# Fitting a helical minibinder to a cysteine-rich VLP domain

This site poses a problem of mixed chemistry. Aromatic and aliphatic side chains lie among charges and loop backbone, so a binder must cover greasy surface without leaving polar groups unpaired. The target is a cysteine-rich VLP domain-containing protein from Eubacteriales, possibly one domain of it.

Target sequence: MTKPICKRCLLRELDGTYFQSIYEYIQNLPEELKADPETYAARLAKCRACDHLVNGMCELCGCFVEVRAAKKKQRCAQSAEIW

Starting binder, 94 residues: GDLEEIFNRLETRSEKISFFRRFLSENKRKVQELLRDLDDDDDDSDKKRRRRIFLSILSQQIYRAERNLESGRMDEDDIEDSFQAMLLLLRRLQ

Backbone model:
């Protein structure tokens, strides 16, 4: 039996009991390392429109976009011009 | 927790790649075994269903990280992000 696939879904949109520690990790990132909330929201909006997003993870970087986009110095794994 | 400390002491990209590759390989095997054990169990509870979904997502995360690492697309920050997230999920299996 294959696993469920949700294209263009953030991790928070999946059944999230097991993922709470991810959200706590993001919340507890040092503020100097976090993207500001407006930047974070803009980055996630672009990831939600991207064909590489599956089950909250970008196929190009291998990490949950909610984690990667929260870090100020990170850029989109496809192109730094995207975000 | 000791894996996080070991990873944080690594100094080079090459060391981090070698560590992460081994980490992925070992946990891929463990997650695949857990999924097979669930598929053989006749219980159809919501707890089993949620665990299957979680293990499937973790298995997919491992598989994609392996592909990205093999293609040379992961820099040190990518590896750290993926390792941290995966470690947090694996701790939920305990």

Every structure and binding outcome here is computed, not measured.

Initially, binder helices 3 and 4 cover the target's Tyr18, Phe19, Ile22 and Phe64, with salt bridges around them. Each mutant is built on and compared with the current lead, the best design so far.

## p.Ile53Phe + p.Ser82Thr + p.Leu89Phe

This mutant ranks lower. On helix 3, Phe53 gains packing against the target's Lys3, Leu14 and Asn55. On helix 4, Thr82 loses serine's hydrogen bond to the target's Gly62 backbone, while Phe89 keeps leucine's partners. The added packing may not repay the lost bond, but the substitutions cannot be separated.

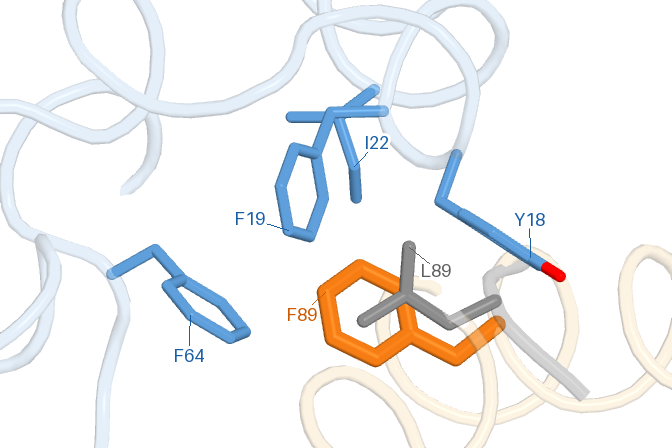
Binder p.Leu89Phe beside target Tyr18, Phe19, Ile22 and Phe64, with the old side chain gray, the new orange and the target blue. These views use one predicted model apiece and draw its polar contacts as dashes; a bond that most other predictions lack is treated as absent in the text.

## p.Arg50Tyr + p.Phe54Met + p.Asp77Glu

The combination is predicted to destabilize the complex. Binder positions 50 and 77 give up salt bridges to the target's Asp15 and Lys73 for simple packing. Met54 still touches target Phe19 but leaves Tyr18. Lost charge pairing or lost aromatic packing could each contribute.

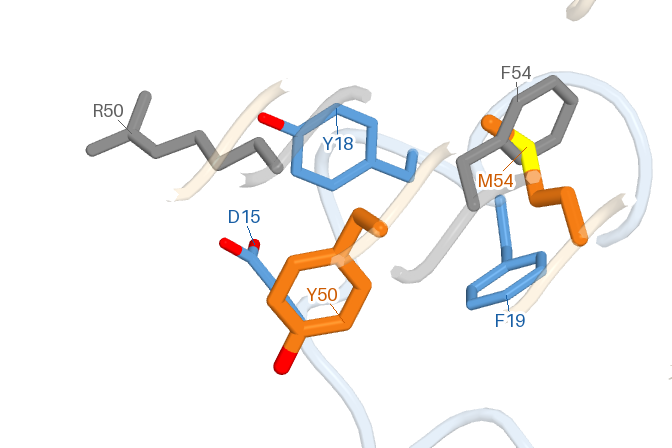
Binder p.Arg50Tyr and p.Phe54Met with target Asp15, Tyr18 and Phe19.

## p.Met86Ile

The mutant ranks higher and becomes the current lead. Neither side chain at this helix 4 position steadily touches the target, so contacts do not explain the gain.

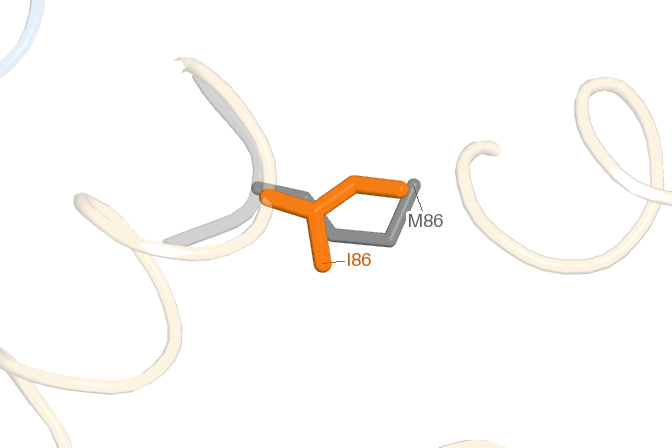
Binder p.Met86Ile, with no target residue near enough to draw.

## p.Ile57Phe + p.Gln61Leu + p.Asp81Ser

These substitutions rank far lower. On helix 3, Phe57 loses isoleucine's contact with target Phe64, and Leu61 cannot make glutamine's hydrogen bond to the target's Gly62 backbone. On helix 4, Ser81 reduces a salt bridge with target Lys71 to a hydrogen bond. The bridge from binder Arg50 to target Asp15 also disappears, so no single cause stands out.

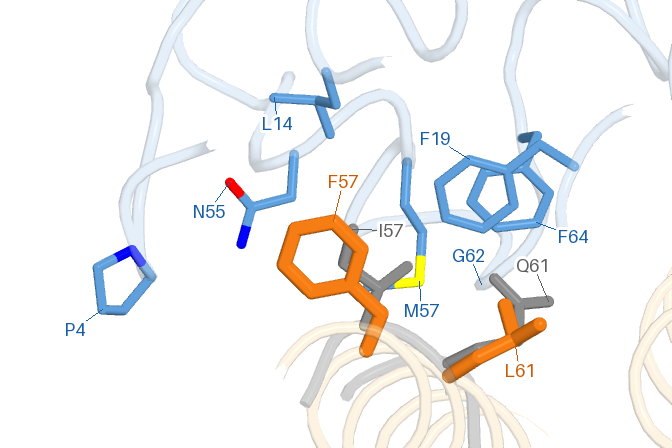
Binder p.Ile57Phe and p.Gln61Leu near target Leu14, Phe19, Asn55, Met57, Gly62 and Phe64.

## p.Gln60Leu

Leucine here ranks lower. It replaces helix 3's hydrogen bond to target Asn55 with packing on Met57, and binder Ala85 loses target Phe64. In this setting, the nonpolar contact apparently fails to compensate.

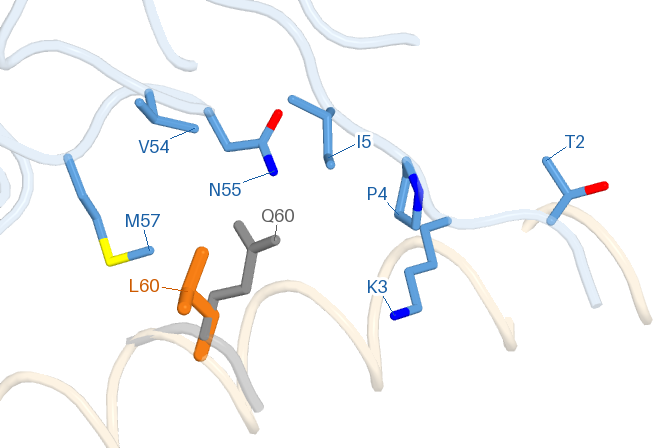
Binder p.Gln60Leu near target Val54, Asn55 and Met57.

## p.Arg64Lys

The ranking is essentially unchanged, and the current lead stays. Arginine on helix 3 forms a salt bridge with target Glu59, which lysine only grazes. That bridge therefore seems to contribute little.

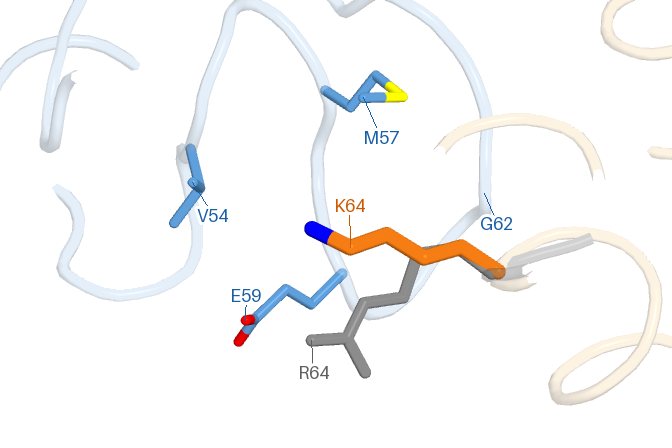
Binder p.Arg64Lys with target Val54, Met57, Glu59 and Gly62.

## p.Gln61Trp

Tryptophan is predicted to destabilize the complex. It retains glutamine's contacts with the target's Met57, Phe64 and Gly62 backbone, and adds Cys63. No lost contact accounts for the result, though the large ring may crowd this spot.

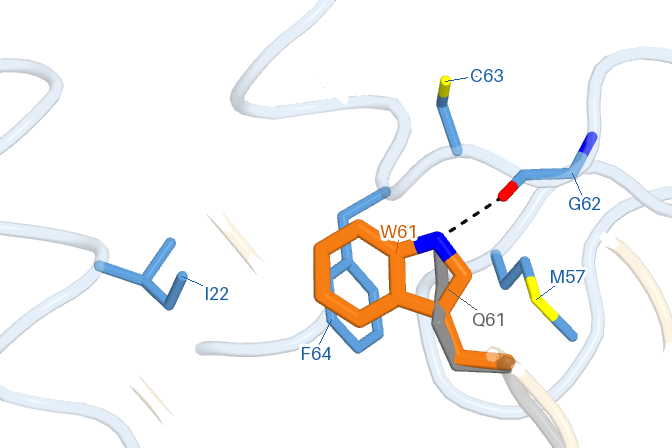
Binder p.Gln61Trp against target Met57, Gly62, Cys63 and Phe64.

## p.Leu88Phe

This mutant ranks much lower. Leucine on helix 4 rests against the target's Ser21, Ile22 and Tyr25. Phenylalanine loses Ile22, although its backbone gains a hydrogen bond to Ser21. A rigid, flat ring probably fits this helical surface less well.

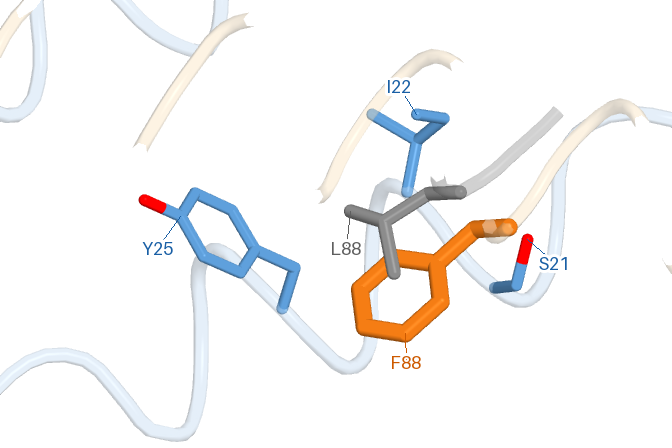
Binder p.Leu88Phe with target Ser21, Ile22 and Tyr25.

## p.Arg50Phe

The rank falls sharply. Arginine pairs with target Asp15, whereas the mutant yields no reliable pose from which to read contacts. Tyrosine here also belonged to a lower-ranked mutant, suggesting that the positive charge matters.

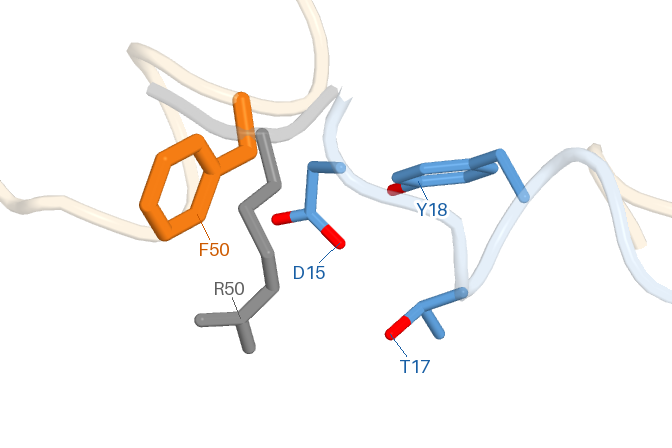
Binder p.Arg50Phe near target Asp15, Thr17 and Tyr18.

## p.Arg92Met

Methionine ranks below the current lead. Near the end of helix 4, it keeps arginine's packing on target Tyr18 and adds Ser21. These contacts leave the decline unexplained.

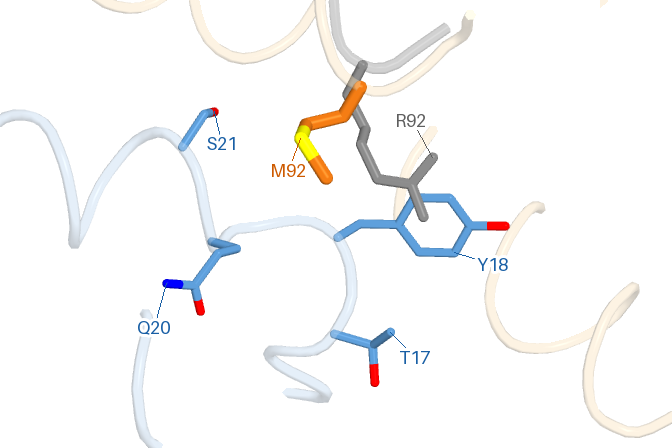
Binder p.Arg92Met beside target Tyr18 and Ser21.

## p.Gln61Ala

Alanine is predicted to stabilize the complex and is carried forward. It still touches target Met57 and Phe64, but drops glutamine's hydrogen bond to Gly62. Binder Ser82 now bonds to that backbone, while binder Asn68 loses backbone bonds to target Leu60 and Cys61. Given the tryptophan result, a small side chain plausibly lets the helix settle more comfortably.

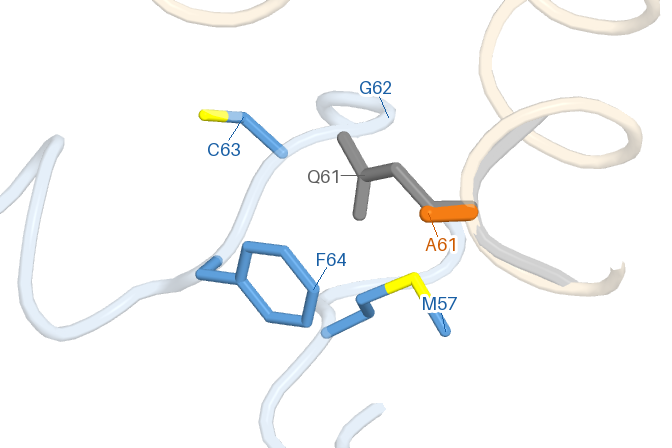
Binder p.Gln61Ala with target Met57, Gly62, Cys63 and Phe64.

## p.Gln60Leu + p.Tyr63Glu + p.Arg64Leu

The triple mutant ranks higher and takes the lead. Helix 3 now engages the target's N-terminus. Leu60 leaves target Asn55 and Met57 for Met1, Thr2 and Pro4. Glu63 hydrogen-bonds to target Thr2 and its backbone, where tyrosine had no steady partner. Leu64 keeps target Glu59 and adds Met1 and Met57.

Recall that p.Gln60Leu alone ranks lower on an earlier lead. Its value seems to depend on its neighbors, and the credit belongs to the group.

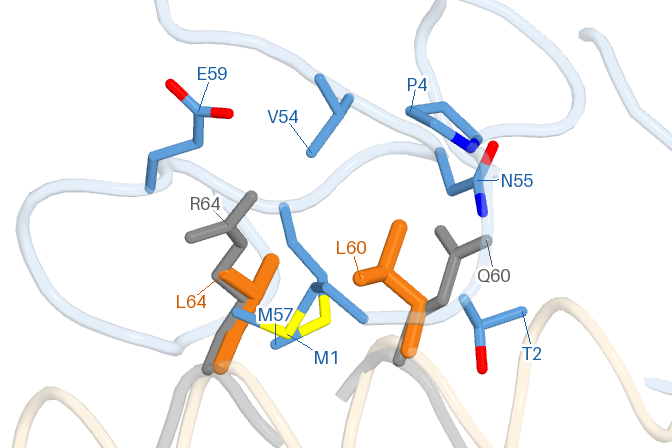
Binder p.Gln60Leu and p.Arg64Leu near target Met1, Thr2, Pro4, Met57 and Glu59.

## p.Gly1His

There is no appreciable change in rank, and glycine stays. The binder's first residue makes no steady target contact in either form.

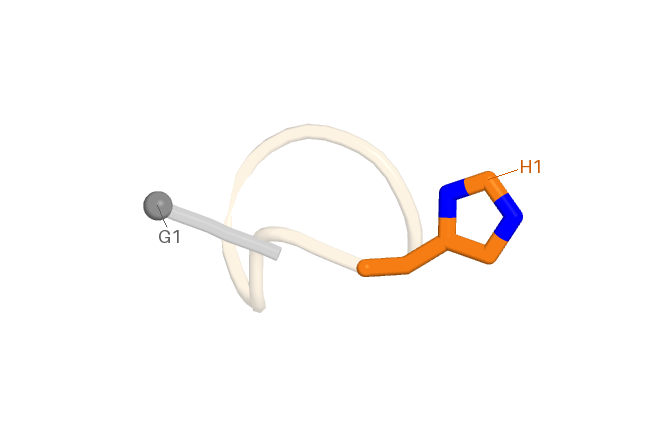
Binder p.Gly1His, with the old binder laid onto the new pose and no target residue close enough to draw.

## p.Phe54Leu + p.Asp75Ser + p.Leu89Phe

This set ranks lower. Leu54 keeps target Tyr18 but loses Phe19, loop residue Ser75 gives up a faint contact with target Gln74, and Phe89 extends to target Leu11. Both mutants replacing binder Phe54 touch only one of its aromatic partners and decline, which hints that the ring is useful, although neither isolates it.

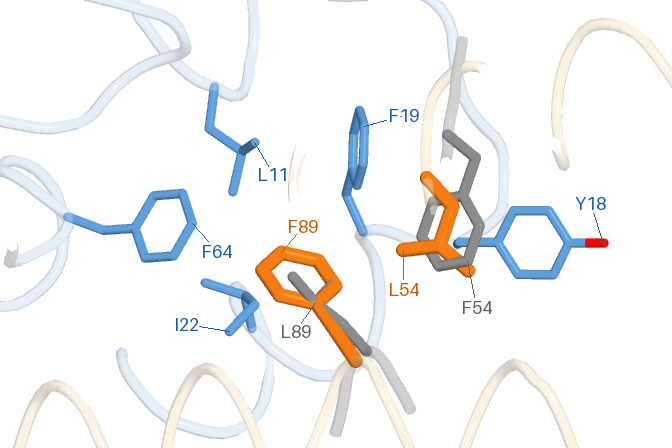
Binder p.Leu89Phe and p.Phe54Leu with target Leu11, Tyr18, Phe19, Ile22 and Phe64.

## p.Arg92Phe

Phenylalanine ranks about level, so arginine is retained. Both pack on target Tyr18. Since methionine ranks lower on an earlier lead, a planar group, whether guanidinium or ring, may matter more than charge.

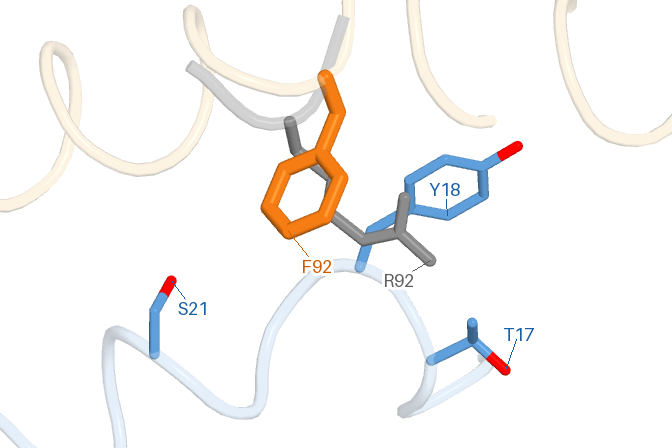
Binder p.Arg92Phe near target Thr17, Tyr18 and Ser21.

## p.Ser59Lys + p.Asn68Ala + p.Ser82Gln

Together these are predicted to stabilize the complex, giving a new lead. On helix 3, Lys59 loses serine's hydrogen bond to target Thr2, and Ala68 drops a bond to the target's Glu59 backbone while still touching Cys61. On helix 4, serine had only brushed the target, whereas Gln82 packs on its Cys63 and Phe64 and hydrogen-bonds to the Phe64 backbone. That longer polar reach may offset the losses.

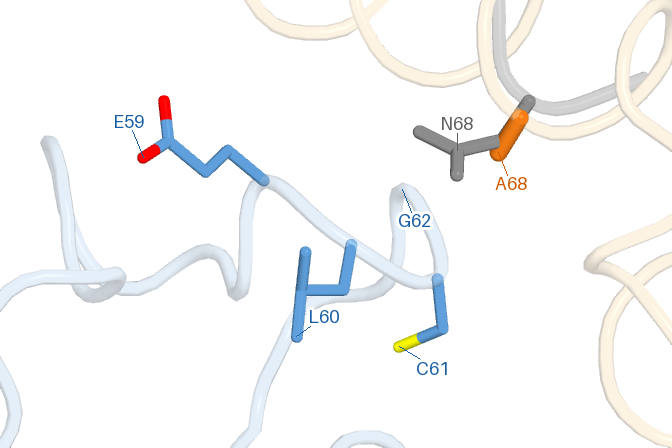
Binder p.Asn68Ala beside target Glu59, Leu60, Cys61 and Gly62.

## p.Arg67Lys + p.Glu80Phe + p.Leu89Lys

The mutant ranks far lower. Lys67 on helix 3 keeps target Met1 but loses the salt bridge to Glu59. Position 80 only skims target Tyr25 in either form. Lys89 retains leucine's partners, placing a charge against the target's Phe19, Ile22 and Phe64. Burying that charge is a likely cost, though it is not tested alone.

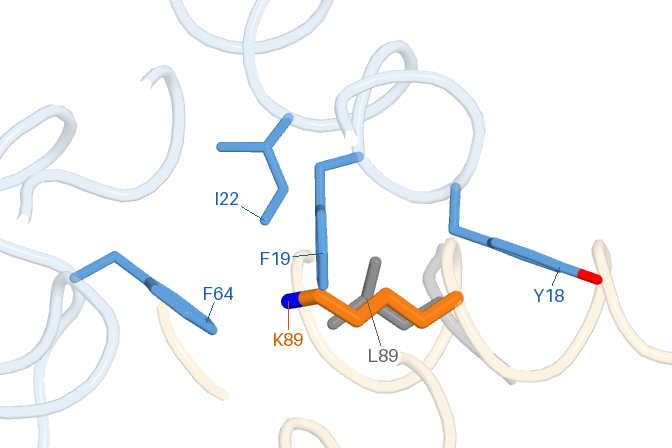
Binder p.Leu89Lys among target Tyr18, Phe19, Ile22 and Phe64.

## p.Gln82Leu

Leucine is predicted to destabilize the complex greatly. It packs on target Gly62 and Cys63 but loses both the packing and the backbone hydrogen bond at Phe64. Binder Asp78 also releases target Cys63 and Gln74. Because the side chains are similar in size, this suggests that glutamine's amide is important.

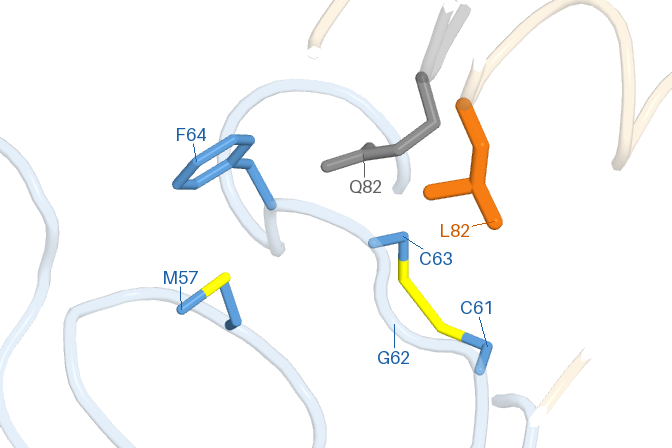
Binder p.Gln82Leu near target Gly62, Cys63 and Phe64.

## What this target asks of a binder

The best design carries p.Ser59Lys + p.Gln60Leu + p.Gln61Ala + p.Tyr63Glu + p.Arg64Leu + p.Asn68Ala + p.Ser82Gln + p.Met86Ile. It ranks far above the start, with a confidently predicted interface.

Final sequence: GDLEEIFNRLETRSEKISFFRRFLSENKRKVQELLRDLDDDDDDSDKKRRRRIFLSILKLAIELAERALESGRMDEDDIEDQFQAILLLLRRLQ

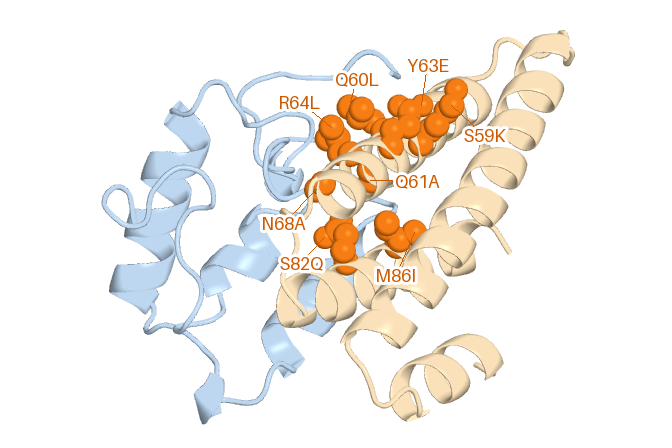
The final complex, with the target pale blue, the binder pale orange and side chains that differ from the start as orange spheres.

The predictions favor a nonpolar center, with binder Phe54, Ile57, Leu88 and Leu89 covering the target's Tyr18, Phe19, Ile22 and Tyr25. They prefer a small residue at binder position 61 and, tentatively, a planar one at 92. Binder Leu60, Glu63 and Leu64 are favored as a group against the target's N-terminus.

Around that center, the models support a positive binder Arg50 opposite target Asp15, and the amide of binder Gln82 at the target's Phe64 backbone. Binder Arg67, Asp78 and Asp81 pair with target Glu59, Arg68 and Lys71, respectively, though their individual worth is untested.

The predictions disfavor large rings at binder positions 50, 61 and 88, leucine at 82, and probably a charge at 89. More contact alone is no guarantee of a higher rank.